Designing a minibinder against a DUF1801 protein

The target was a DUF1801 domain-containing protein from Cytophagales, possibly a single domain of it. Its site was largely helical, with the nonpolar loop residues isoleucine and phenylalanine to one side and charged groups around the rim.

Target sequence: MSPLKSLFRKKKSVAESPDPHRKSNIYVDVVLAQLIQNLERDKENLNHTLASQVGYFHLIIPKDLSHSLASDWIAIRHFVGFEDSVDIFDAEKMKAPIRKRASQFTQADIEELMTMLYALQAKLNAEHNH

Starting binder, 64 residues: MKKKEIKPTPEQFEELVSFFADPFINSPFFPEEQLKRWWDYRGLDSEQFEPFIEAVLKRIKESQ

Every structure and effect described here was computed, not measured. At the start, the binder's first helix lay across target G55, Y56 and L59 and reached F89, while its second met target H58, L59, D64 and I88. Each mutant was built from and compared with the best design so far, called the reference.

1. With N26R applied, predicted binding was about the same. Binder N26, in a loop, had only grazed target R41. Arginine put a like charge nearby, apparently at little cost, and the reference stayed.

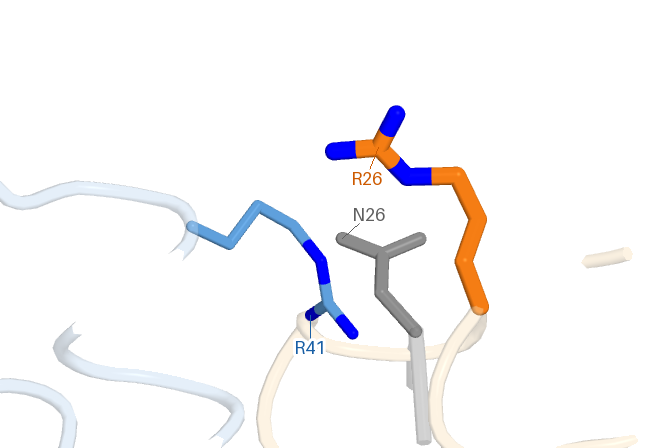
N26R beside target R41, with the old side chain gray, the new one orange and the target blue. In every panel, a dashed line is a polar contact in that particular model; the description keeps to bonds found in a majority of the models.

2. For R37S/W38F, the predicted change in binding was an increase. In the binder's second helix, S37 swapped a salt bridge to target D64 for a hydrogen bond. The smaller ring of F38 kept target H58 and I88 but left L59, and binder Q34 gained a hydrogen bond to target N25. Smaller side chains may have let this helix settle closer. Both replacements were carried forward.

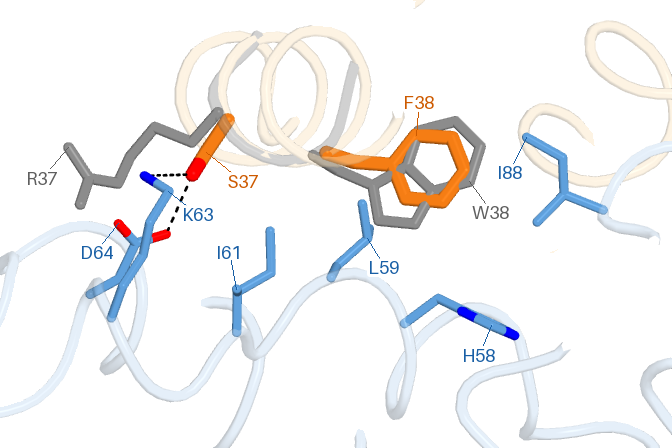
W38F and R37S near target H58, L59, D64 and I88, with the old binder laid onto the new pose.

3. The next mutant, E33L/L35A/Y41E/L44M, appeared in the model to impair binding greatly. Binder L33 lost target Y27, and A35 scarcely reached L59. E41 formed a salt bridge with target K63 but gave up tyrosine's contacts with I61 and D84, while M44 lost I88. Binder Q34 also lost hydrogen bonds. One new charge pair probably could not repay so much.

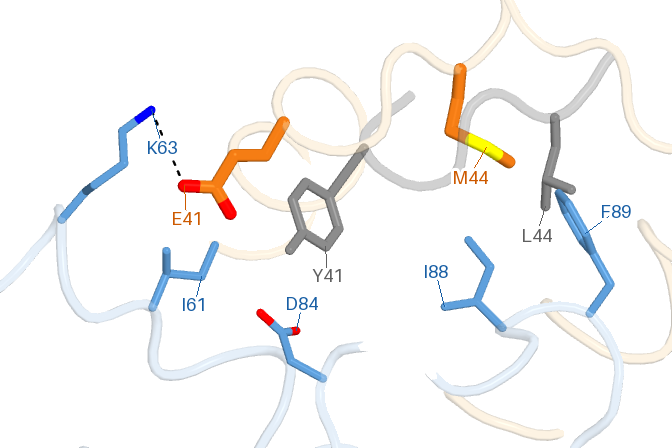
Y41E and L44M with target I61, K63, D84, I88 and F89.

4. L44F amounted to a predicted downgrade. This binder loop position still lay against target I88 and F89, but contacts vanished elsewhere, including binder R42's hydrogen bond to target H58. The rigid ring may have nudged its neighbors out of place.

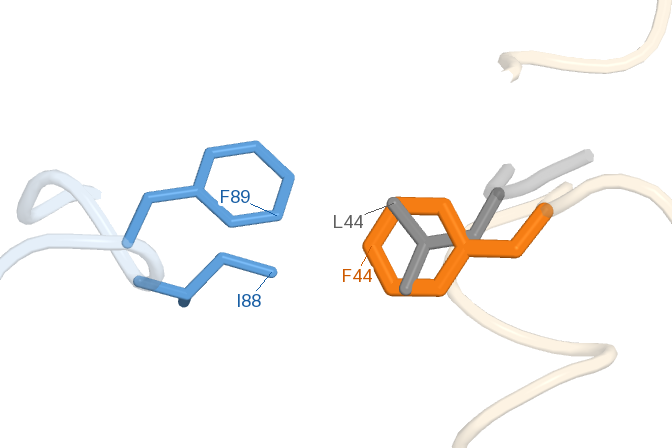
L44F beside target I88 and F89.

5. Next to the reference, F24W/S27H/Y41S/R42Q was predicted to bind far worse. Binder W24 left target L59 for N38, R41, D42 and Q53, and H27 traded a hydrogen bond to target Q34 for packing. S41 kept just a trace of contact with target I61, and neutral Q42 lost the salt bridge to D84. The blame could not be divided.

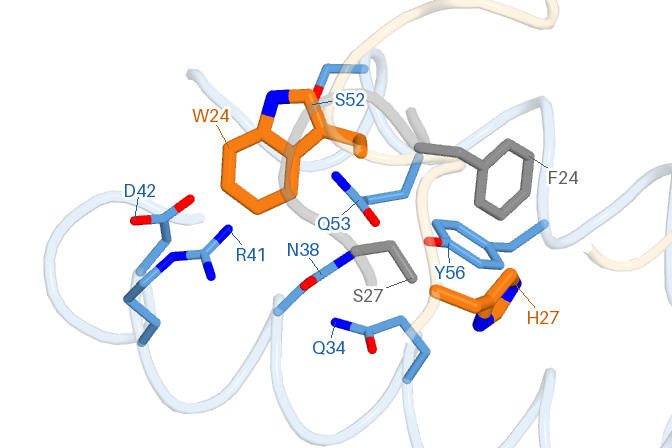
F24W and S27H near target Q34, N38, R41, D42, Q53 and Y56, with the old binder laid onto the new pose.

6. Following F19W, the binder was expected to bind much more weakly. F19, in its first helix, had nestled among target V54, G55, H58, A91 and M94. Tryptophan kept only A91 and M94, and the pose shifted, suggesting a hollow too tight for the larger ring.

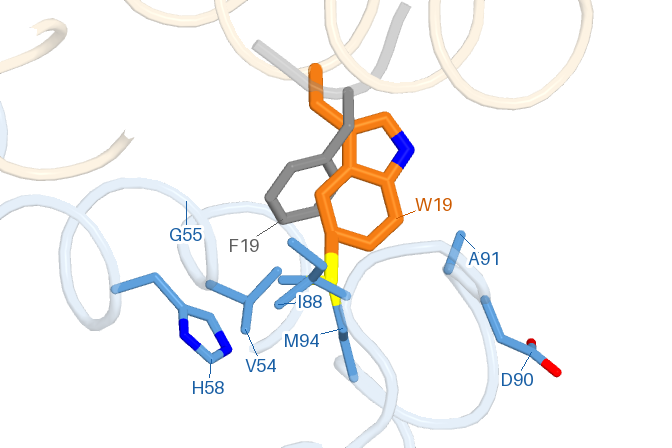
F19W with target V54, G55, H58, A91 and M94.

7. With S27A/E33Q applied, predicted binding was enhanced. Binder A27 gave up a loop hydrogen bond to target Q34 and brushed Y56, while Q33 rested on target Y27 as glutamate had. Removing charge beside that ring may have helped, though the contacts offered no clear explanation. This became the reference.

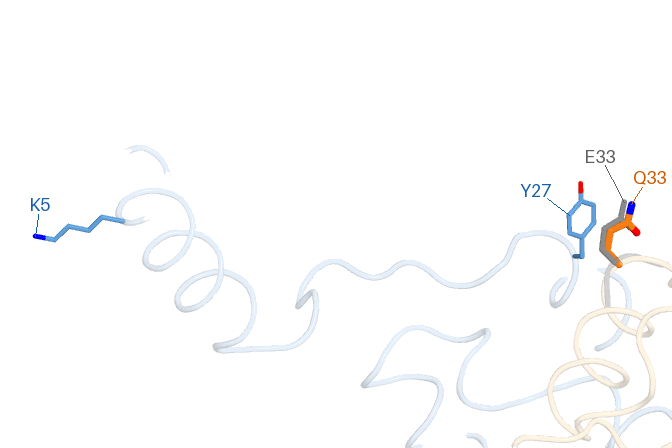
E33Q with target K5 and Y27.

8. For P8E/F19E/L35D/S37R, the predicted change was a large decrease. The model could not place this mutant reliably. Binder P8, F19 and L35 had covered target F89, the G55 hollow and L59, and S37 had bonded to D64. Putting acids on three nonpolar contacts was a likely cause, since charges resist leaving water.

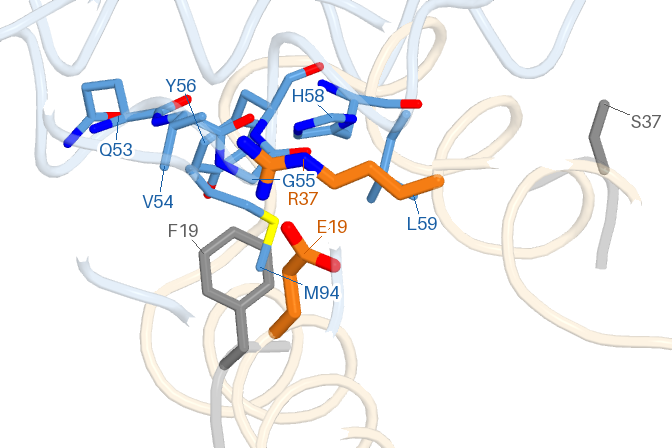
F19E and S37R laid onto the earlier pose, near target V54, G55, H58, L59 and M94.

9. The mutant modelled next was P23Q, and it appeared to enhance binding. Proline, in the binder's first helix, had leaned on target Y56. Glutamine kept the backbone hydrogen bond to Y56 and added bonds to the backbone of target S52 and G55. Either these bonds or the removal of proline's rigid ring could have helped. Q23 was kept.

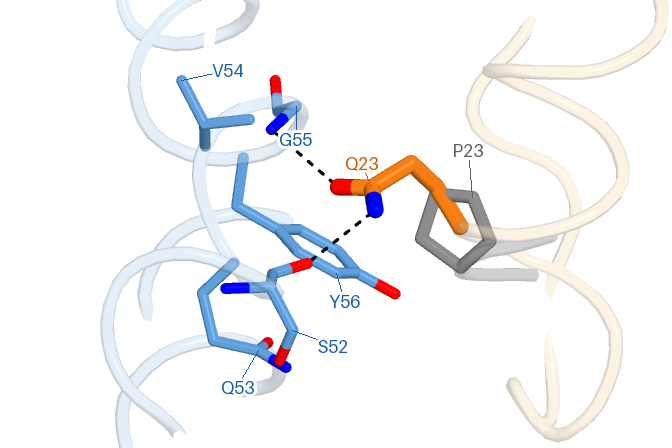
P23Q beside target S52, G55 and Y56.

10. M1Q/F20W/F29V/R42K counted as a predicted upgrade. Binder position 1 made no lasting contact either way. W20 spread from target L59 onto G55, whose lack of a side chain leaves room for a ring. V29 kept only target V30, releasing V31 and Q34, and K42 preserved the salt bridge to D84. No replacement could be credited alone, and all four entered the reference.

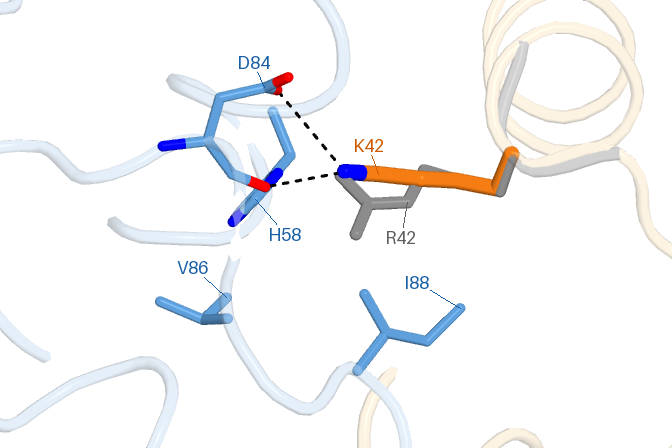
R42K with target H58, D84, V86 and I88.

11. Compared with the reference, E14D/F24L was predicted to bind about equally well. Binder position 14 stayed clear of the target, and L24 held target Y56 while losing L59. An aromatic ring seemed optional here, but the reference was unchanged.

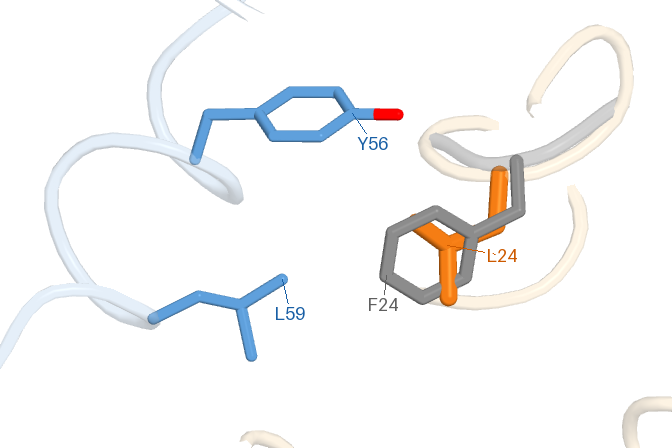
F24L beside target Y56 and L59.

12. Following L35K/L44M, modelled binding was far weaker. No dependable pose emerged. Binder L35 had rested on target L59, and L44 on I88 and F89. Methionine is still nonpolar, so lysine's charge was the stronger suspect, although it was not tested alone.

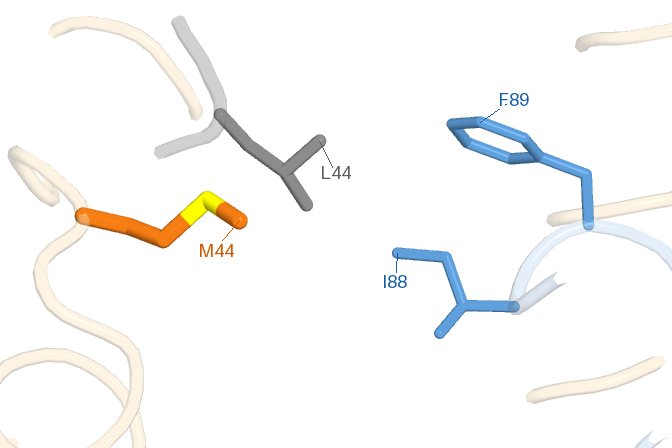
L44M laid onto the earlier pose, beside target I88 and F89.

13. With L16M/L35R applied, predicted binding was sharply reduced. Again the pose was uncertain. Binder L16 had covered target I88 and F89, and methionine may have fitted less well. However, acid, lysine and now arginine at binder position 35 had each accompanied a lost pose, suggesting that target L59 needed a nonpolar partner.

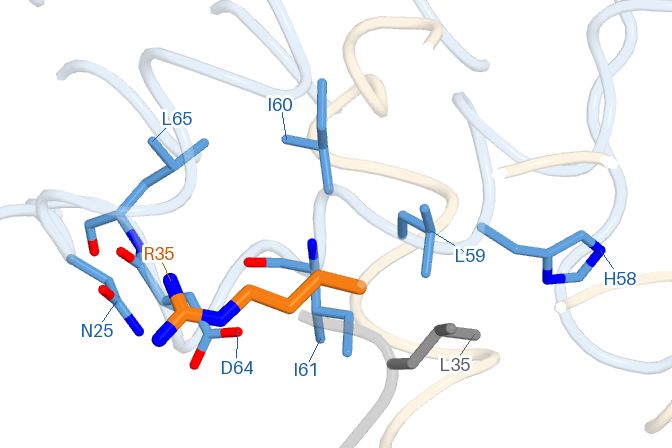
L35R laid onto the earlier pose, near target N25, H58, L59, I61 and D64.

14. For P8A/Q12E/F19Y/Q33A, the predicted change was a decrease. Binder A8 and E12 still touched target F89, and A33 still touched Y27. Y19 kept its packing and even added a hydrogen bond to the backbone of target G55. The contacts did not explain the decline.

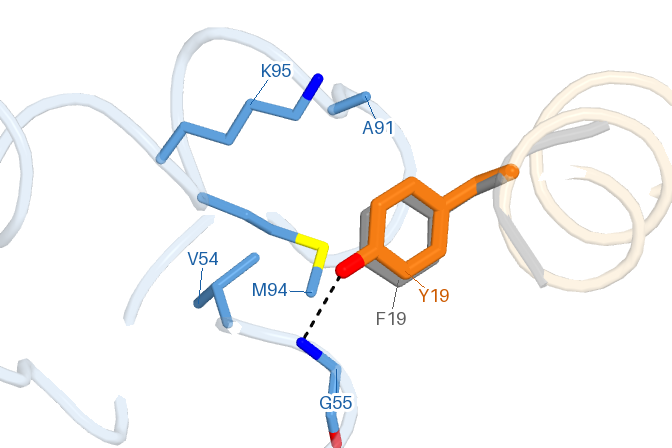
F19Y with target V54, G55, A91, M94 and K95.

15. Modelled alone, Q23A appeared to leave binding about unchanged. Alanine lost the hydrogen bonds to target S52 and G55 and merely skimmed Y56. The earlier gain at this binder position therefore probably came more from removing proline than from those bonds. The reference kept Q23.

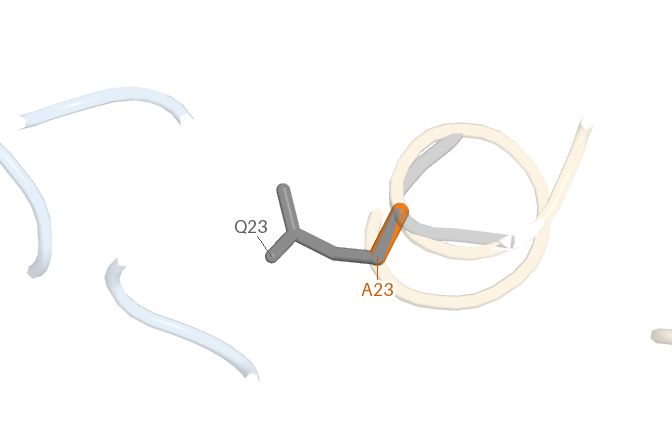
Q23A, with the old binder laid onto the new pose and no target residue close enough to draw.

16. P8F/F38I amounted to a large predicted downgrade. Binder F8 still met target F89, but binder L16 lost both I88 and F89. I38 touched target H58 and L59 and no longer reached I88. Crowding at position 8, the loss of the flat ring at 38, or both may have been responsible.

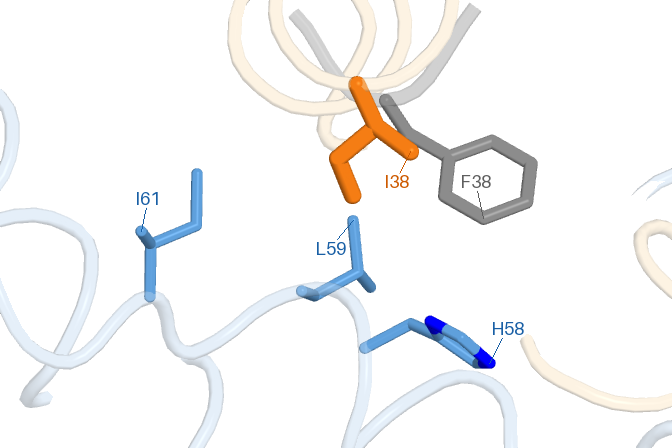
F38I near target H58, L59 and I61, with the old binder laid onto the new pose.

The best design came from mutant 10 and carried M1Q/F20W/P23Q/S27A/F29V/E33Q/R37S/W38F/R42K. It was predicted to bind far better than the start, with a confidently modelled interface.

Final binder: QKKKEIKPTPEQFEELVSFWADQFINAPVFPEQQLKSFWDYKGLDSEQFEPFIEAVLKRIKESQ

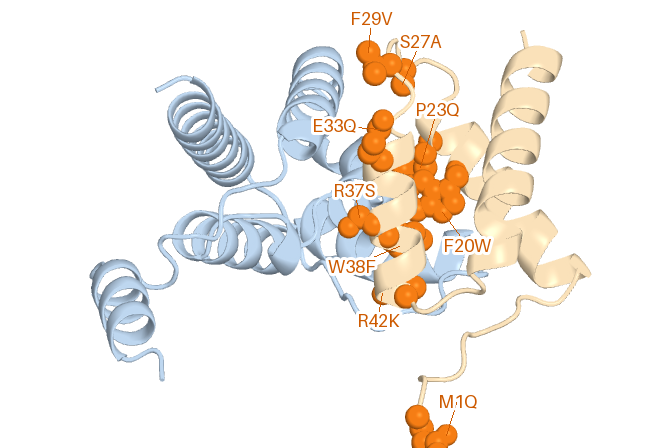
The final complex, with the target pale blue, the binder pale orange and side chains that differ from the start as orange spheres.

The predictions favored a closely fitted nonpolar core: binder F19 in the hollow by target G55, A91 and M94, W20 and L35 on target L59, F38 against H58 and I88, and L16 and L44 over I88 and F89. At the rim they favored polar partners, with binder Q34 bonding to target N25 and D64, S37 to D64, and Y41 and a positive residue at 42 to D84. Much of this evidence came from combined replacements. Binder position 23 accepted glutamine or alanine in preference to proline, and 24 tolerated leucine. The predictions argued against extra bulk at binder positions 19 and 44 and, less directly, against charge at 35 or loss of the rings at 38 and 41.